Q: What chemical problem does this site on the PaaI family thioesterase from Paraburkholderia pose for a minibinder?

A: Much of it is loop, with stretches of helix and strand alongside. Glycine, alanine and proline lie among aromatic and polar residues, so a binder has to cover uneven nonpolar surface while satisfying the polar groups it takes out of water. All structures and binding outcomes here are computed predictions, not measurements.

Q: The target sequence is: MTPELLSSRLMAPANDASSGVPDGYTLFEHGGPYFRALGPLYTRPATAGGLIVAVRVKAAHTNPLGIAHGGMLLTLADGTLGIYLSQAPHAQRGAHVTVTTTLNSEFLSAAHVGDWLEAHARVRRNGRRIVFAECTLRVGEREVLHTSGTFLPIDR

The starting binder, 94 residues long, is: GSSSVEIKDNKVTYLYSGEDEEGNELEVNVILYPPNGDLDDKEAISKALDQLKEIFKEYEKTKSLAELVEALIKLQKDHKEKFQILIFIFIYEN

A model of the two together, with the target as the first chain:
């Protein structure tokens, strides 16, 4: 991120601080203390299926250049996937967690203070033992991060 | 489609199993979290569950995920004084 891009974004006010949470979102209080430290987090159901967990990017989320820290983005993606997959119907039959076996990420663009950053988790049925799932982080239509992985439900 | 209700861990879970308009397997988990985990307000629970039954009855007719999501968001608003309601939607492609 160049200095002129950083200073321009740091001076911009939030688009609508009085309405900071878009319609259809409710407070999301799941995921444990590490995940929730990104908060306040919000969720809404996705019209194409999946789970959306969102956050207003704050200064505390940024790296020294003033853009969202890559680790913060990964935490949002991985946490959203983990919570979503733990609610899958197969996880309810005695399984209590899903275990990540692979996680591959592509950092596609920056997210900035004031952005409404959305993590969109989706799962596709891939068989009985391995779940393939993905999470795309977006600001509007702009992709910030794409993450894909494989997951094993612990069946007990 | 079919539905089930589970009361466990100080919450109420409504699970719907059916299909989307393309025939893919659809699962929807609607979880009601009462304040302080208190499940004593049986009337509030019953009202929310009745609304859920009607929501999914209508979904069976329309097969519209967009209308389903709008109805579930309305459910969250209608019951916000009694529950935090979380909604998880799973679509499994064939």
């Amino acid at each position: 991120m160049t200095p002129e891009l950083l200073s321009s974004r740091l001076m911009a006010p939030a688009n609508d601080a009085s309405s900071g949470v878009p319609d259809g979102y409710t407070l999301f209080e799941h995921g444990g203390p590490y995940f929730r430290a990104l908060g306040p987090l919000y969720t809404r159901p996705a019209t194409a299926g999946g789970l959306i967990v969102a956050v207003r990017v704050k200064a505390a989320h940024t790296n020294p250049l003033g853009i969202a820290h890559g680790g913060m983005l990964l935490t949002l993606a991985d946490g959203t996937l983990g919570i979503y997959l733990s609610q899958a119907p197969h996880a309810q039959r005695g399984a209590h967690v899903t275990v990540t076996t692979t996680l591959n990420s592509e950092f596609l663009s920056a997210a900035h203070v004031g952005d409404w950053l959305e993590a969109h988790a989706r799962v596709r049925r891939n068989g009985r033992r391995i779940v393939f799932a993905e999470c795309t982080l977006r600001v509007g239509e702009r992709e910030v991060l794409h993450t894909s992985g494989t997951f094993l439900p612990i069946d007990r | 489609g079919s539905s089930s209700v589970e009361i466990k861990d100080n919450k109420v879970t409504y699970l719907y199993s059916g299909e989307d308009e393309e025939g893919n397997e659809l699962e929807v988990n609607v979880i009601l979290y009462p304040p302080n985990g208190d499940l004593d307000d049986k009337e509030a629970i019953s009202k929310a569950l009745d609304q859920l039954k009607e929501i999914f009855k209508e979904y069976e007719k329309t097969k519209s995920l967009a209308e389903l999501v709008e109805a579930l968001i309305k459910l969250q608003k209608d019951h916000k004084e009694k529950f935090q309601i979380l909604i998880f939607i799973f679509i499994y492609e064939n």

Each variant is built on and compared with the reference, the best design so far. What does p.Glu25Trp do?

A: It is predicted to boost binding and becomes the reference. Neither glutamate nor tryptophan at this position in binder strand 3 holds a consistent contact with the target. The binder shifts its placement, but the contacts do not explain the gain.

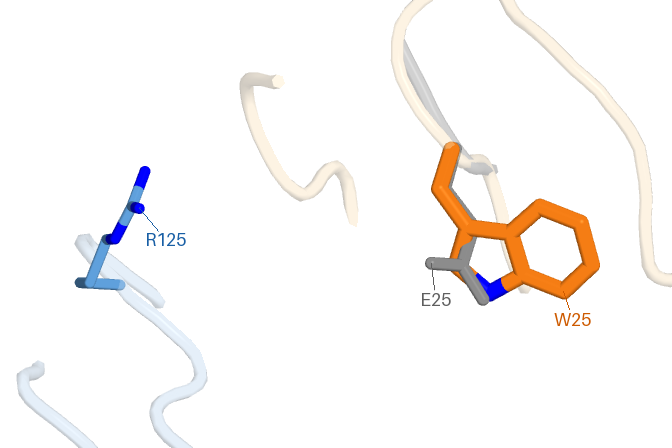
The p.Glu25Trp substitution is shown with target Arg125, with the old side chain gray, the new one orange and the target blue. Here and below, any dashes link polar atoms that lie close in one sampled model; the text goes by what most predictions agree on, which may be fewer bonds.

Q: What about p.Leu15Ile, in strand 2?

A: The modelled interface deteriorates, so leucine stays. Binder Leu15 rests against target Pro89, a contact isoleucine does not maintain. Branching closer to the backbone may leave the side chain poorly shaped to reach the ring.

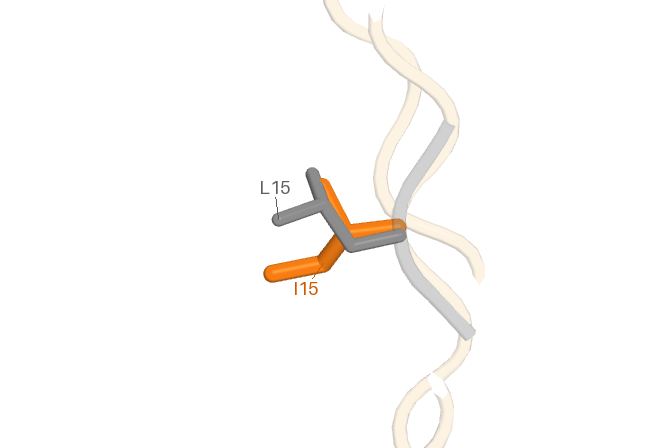
For p.Leu15Ile, the old binder is laid onto the new pose, with no target residue near enough to draw.

Q: How does p.Gln84Phe fare, in strand 4?

A: It is inferior by the score and is dropped. Binder Gln84 hydrogen-bonds to the backbone of target Leu27. Phenylalanine lies against that residue in a shifted pose but cannot make the bond, and nonpolar contact apparently does not compensate.

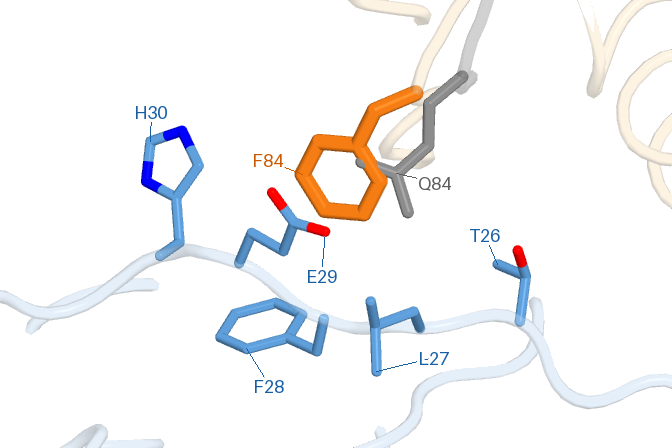
The p.Gln84Phe substitution appears beside target residues Thr26 through His30.

Q: And p.Glu27His + p.Gln76Met?

A: The modelled interface improves, and both are carried forward. In strand 3, binder His27 meets target Pro89 as glutamate does. In helix 2, binder Gln76 only grazes target Gly24 and Thr26, whereas methionine settles against Thr26 and Pro45. Its flexible, nonpolar chain plausibly suits that patch, but the pose also moves, and neither substitution can be credited alone.

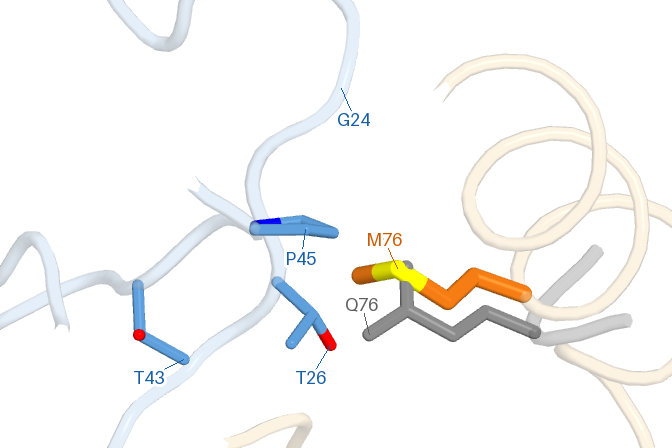
The p.Gln76Met substitution is shown with target Gly24, Thr26, Thr43 and Pro45.

Q: What happens with p.Ile89Ala, in strand 4?

A: It is predicted to diminish binding sharply, so isoleucine stays. Alanine keeps the contact with target Gly49, and its backbone still hydrogen-bonds to the target's Gly50 backbone and to Tyr84. Elsewhere, binder Leu65 loses target Ala48, while binder Gln84 gains target Glu29. These changes hardly explain so large a loss, though isoleucine's bulk may help seat the strand.

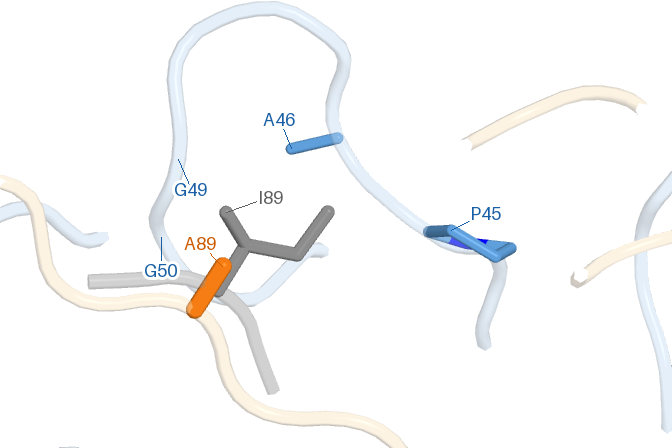
The p.Ile89Ala substitution appears with target Pro45, Ala46, Gly49 and Gly50.

Q: And next door, p.Phe90Asn?

A: That variant is far inferior by the score and is set aside. Binder Phe90 spans target Tyr84, Gln87, Ala88 and Pro89. Asparagine hydrogen-bonds to that tyrosine and retains Pro89, but covers less. Although binder Ile73 gains target Gly24, binder His27, Leu65 and Gln84 each lose an interaction. A small amide seems a poor replacement for a broad nonpolar ring.

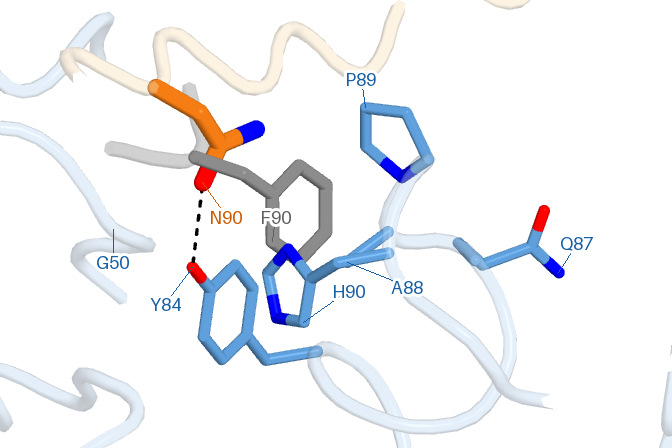
The p.Phe90Asn substitution is shown with target residues including Tyr84, Gln87, Ala88 and Pro89.

Q: What does p.Tyr92Phe do, further along strand 4?

A: Predicted binding is essentially unchanged, and the reference keeps tyrosine. Both rings lie against target Pro89, Val123 and Asn126, suggesting that the hydroxyl adds little. Binder Ile73 also picks up target Gly24.

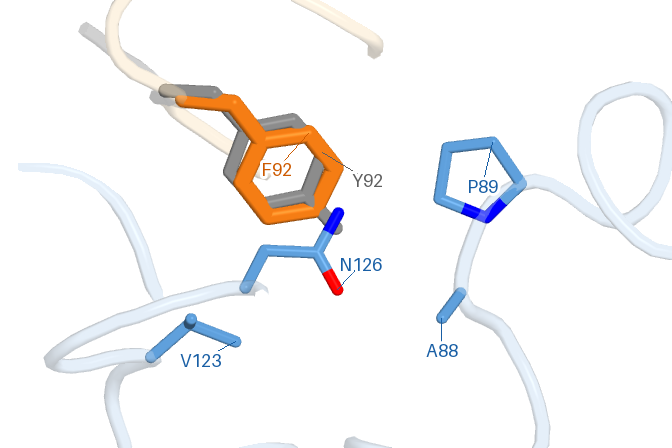
The p.Tyr92Phe substitution appears with target Ala88, Pro89, Val123 and Asn126.

Q: How about p.Asn29Gln + p.Tyr92Asp?

A: The modelled interface deteriorates severely, and neither is kept. Binder Asn29, in strand 3, hydrogen-bonds to the backbone of target Gln87; glutamine bonds to the same residue but gives up the backbone link. Binder Asp92 merely brushes target Asn126, leaving Pro89 and Val123, and a few contacts shift elsewhere. A short, charged side chain probably suits that nonpolar surface badly, though the two effects are not separated.

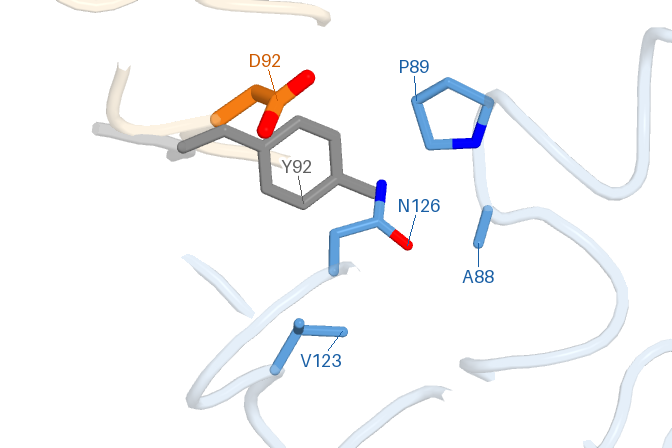
The p.Tyr92Asp substitution is shown beside target Ala88, Pro89, Val123 and Asn126.

Q: What comes of p.Ile87Val, in strand 4?

A: It is superior by the score and becomes the reference. Both side chains touch target Pro45, so the contacts offer no explanation. Valine keeps the branching that favors a strand and, being one carbon smaller, might fit more easily.

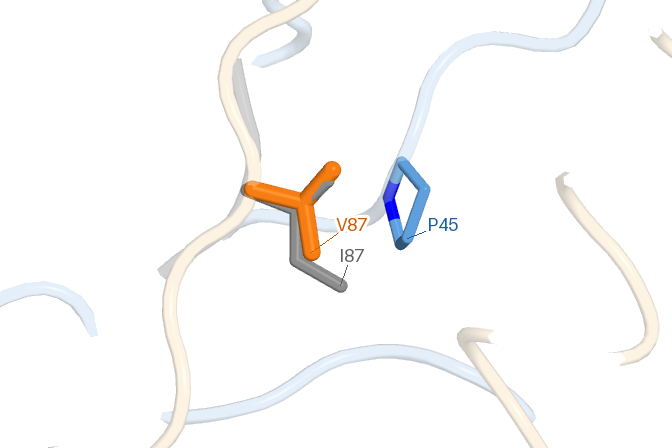
The p.Ile87Val substitution appears next to target Pro45.

Q: And p.Leu65Pro + p.Gln84Arg?

A: The pair is predicted to diminish binding and is discarded. Binder Leu65, in helix 2, covers target Thr47 and Ala48, while proline scarcely reaches Thr47. Binder Arg84 contacts target Leu27 and forms a salt bridge with Glu29, but lacks glutamine's bond to the Leu27 backbone. Binder Asn29 also trades its bond to the target Gln87 backbone for another with that residue. The new charge pair apparently cannot offset the losses.

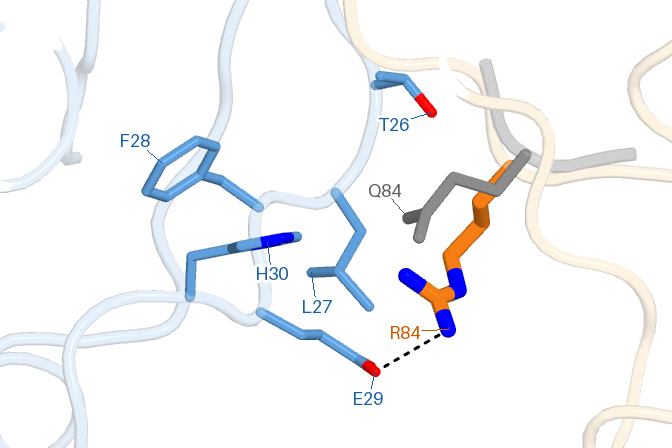
The p.Gln84Arg substitution is shown with target residues Thr26 through His30.

Q: What about p.Phe88Arg, in strand 4?

A: By the score it is far inferior, so phenylalanine remains. Binder Phe88 nestles among target Leu51, Ile83, Tyr84 and Gln87. With arginine, the binder cannot be placed reliably, so its contacts are unknown. The cost of burying a charge in this largely hydrophobic patch is a likely cause.

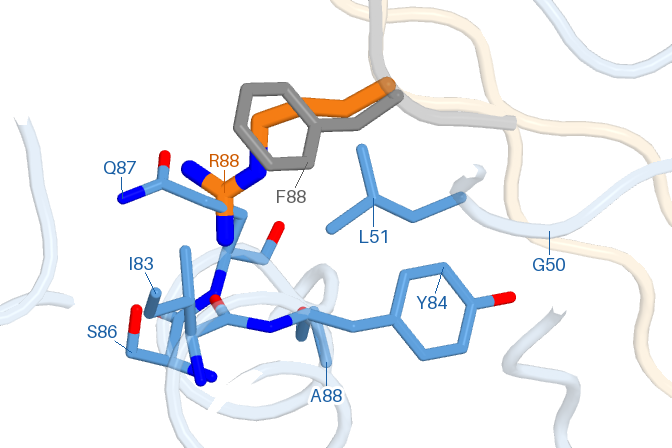
The p.Phe88Arg variant is laid onto the earlier design's pose, with target residues including Leu51, Ile83, Tyr84 and Gln87.

Q: How does p.Leu65Tyr + p.Phe90Met compare?

A: The modelled interface deteriorates greatly, and the reference stands. Binder Tyr65 keeps target Thr47 but not Ala48. Binder Met90 keeps target Tyr84 and reaches His90 and Val123 in place of Gln87, Ala88 and Pro89. Among other rearrangements, binder Leu15 and Asn29 gain target Pro89, while binder Tyr92 loses both Pro89 and Val123. Methionine may not reproduce the ring's flat fit, but either substitution could contribute.

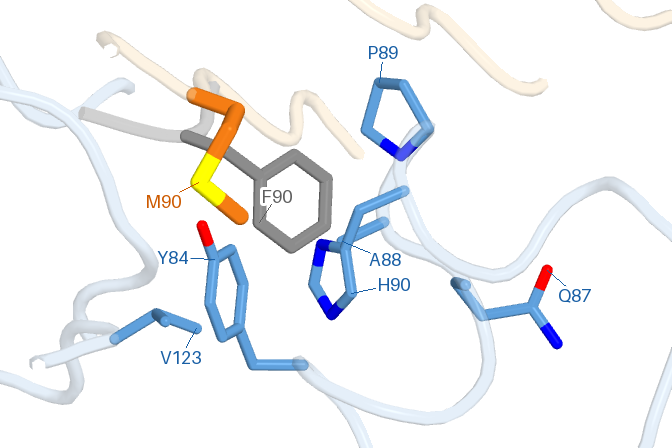
The p.Phe90Met substitution appears with target Tyr84, Gln87, Ala88, Pro89, His90 and Val123.

Q: And p.Ile85Leu + p.Phe90Leu?

A: Together they are predicted to diminish binding greatly, and both are dropped. Either residue at binder position 85, in strand 4, only skims target Thr26. Binder Leu90 holds target Tyr84 and Gln87 but misses Ala88 and Pro89. The binder's Ile89 backbone loses its bond to target Tyr84, although binder Tyr33 gains one to target His30. Leucine may be too small at position 90, but it is not tested alone.

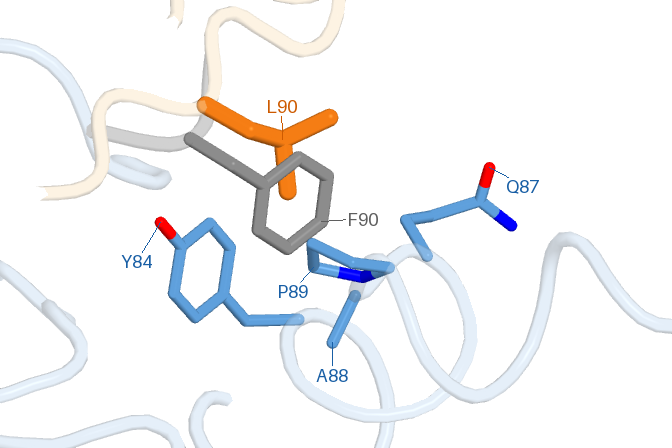
The p.Phe90Leu substitution is shown with target Tyr84, Gln87, Ala88 and Pro89.

Q: What follows from p.Phe88Asp + p.Ile89Leu?

A: This variant is far inferior by the score and is not kept. No trustworthy binding arrangement emerges, so it is unclear what survives of the contacts with the target's Leu51 patch or its Gly49 and Gly50 loop. As with arginine, charge at binder position 88 is a plausible cause, though Leu89 may share responsibility.

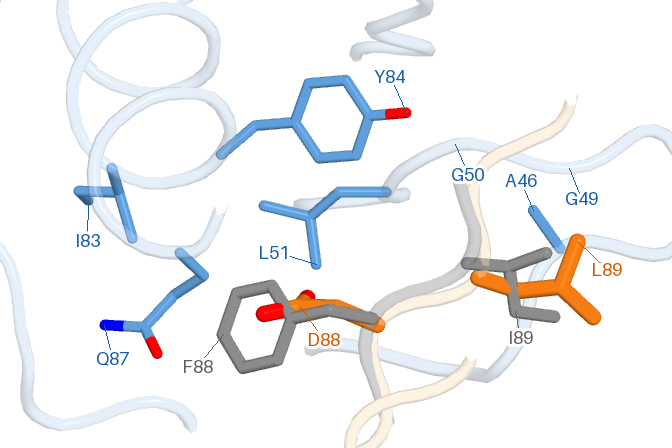
The p.Phe88Asp + p.Ile89Leu variant is laid onto the earlier design's pose, with target residues including Gly49, Gly50, Leu51 and Tyr84.

Q: What about p.Ile73Ala + p.Ile91Val?

A: The score is about level, and the reference stays. In helix 2, binder Ala73 keeps target Pro45 but gives up Gly24. In strand 4, binder Ile91 grazes target Ala48 and Gly49, and valine only the latter. Binder Val69 gains target Ala46 as binder Leu65 loses Thr47. The trimmed bulk seems dispensable, unless opposing effects cancel.

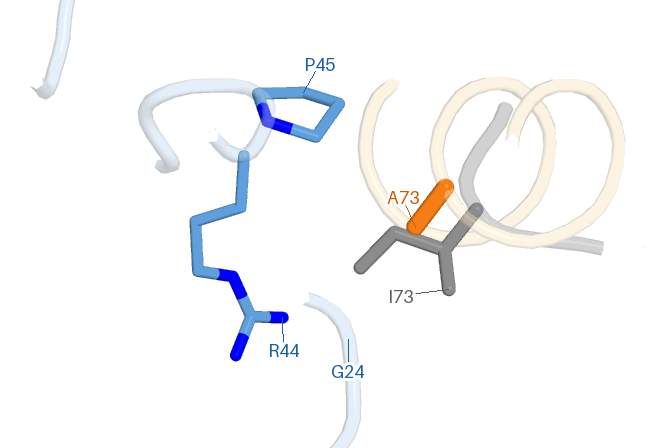
The p.Ile73Ala substitution appears with target Gly24, Arg44 and Pro45.

Q: How does p.Lys8Trp fare, in strand 1?

A: Predicted binding holds steady, and lysine is retained. Neither side chain engages the target in a lasting way, which fits the lack of change.

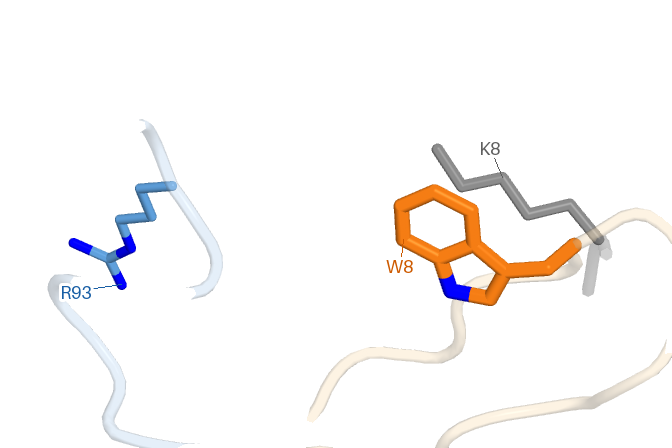
The p.Lys8Trp substitution is shown with target Arg93.

Q: What does p.Tyr92Gly do?

A: It is predicted to diminish binding, so tyrosine stays. Glycine has no side chain to cover target Pro89, Val123 and Asn126. A new hydrogen bond from binder Gln84 to target His30 apparently does not make up for that.

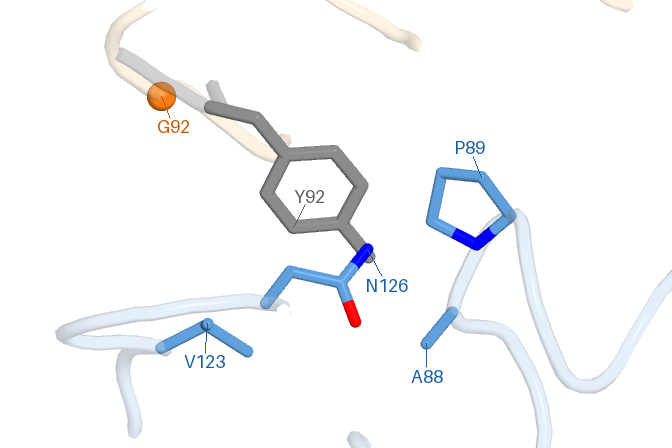
The p.Tyr92Gly substitution appears beside target Ala88, Pro89, Val123 and Asn126.

Q: And p.Tyr92Ala?

A: The modelled interface deteriorates, leaving the reference in place. Alanine loses the same contacts as glycine, which points to the missing ring more than to glycine's flexibility.

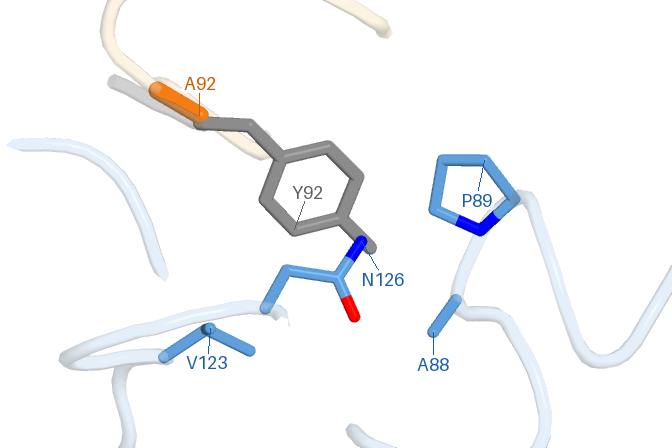
The p.Tyr92Ala substitution is shown with target Ala88, Pro89, Val123 and Asn126.

Q: Which design is best overall?

A: The one carrying p.Glu25Trp + p.Glu27His + p.Gln76Met + p.Ile87Val. It is far superior to the start by the score, and its interface is predicted with confidence. Its sequence is: GSSSVEIKDNKVTYLYSGEDEEGNWLHVNVILYPPNGDLDDKEAISKALDQLKEIFKEYEKTKSLAELVEALIKLMKDHKEKFQILVFIFIYEN

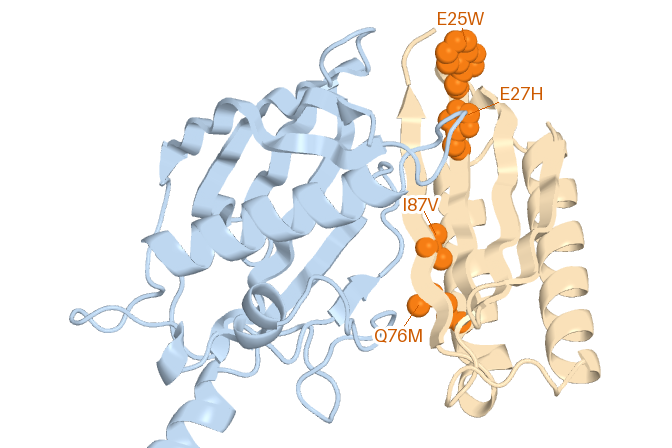
The whole final complex has the target in pale blue and the binder in pale orange, with side chains that differ from the start as orange spheres.

Q: What does this target want from a binder?

A: The predictions favor an interface centered on binder strand 4. Phe88 fills the patch around target Leu51 and Ile83, and Phe90 stretches from target Tyr84 to Pro89. Between them, the binder's Ile89 supplies backbone hydrogen bonds and is much preferred to alanine. Position 92 favors a ring, tyrosine or phenylalanine, position 87 favors valine over isoleucine, and position 84 favors glutamine bonded to the target backbone.

Around that strand, the predictions favor the binder's Leu15, Trp25 despite its lack of a clear contact, and His27 together with Met76, one of the nonpolar helix 2 residues facing the target's Pro45 loop. They argue against charge at binder position 88, removing the rings at 90 or 92, and exchanging the hydrogen bond at 84 for bulk or a salt bridge.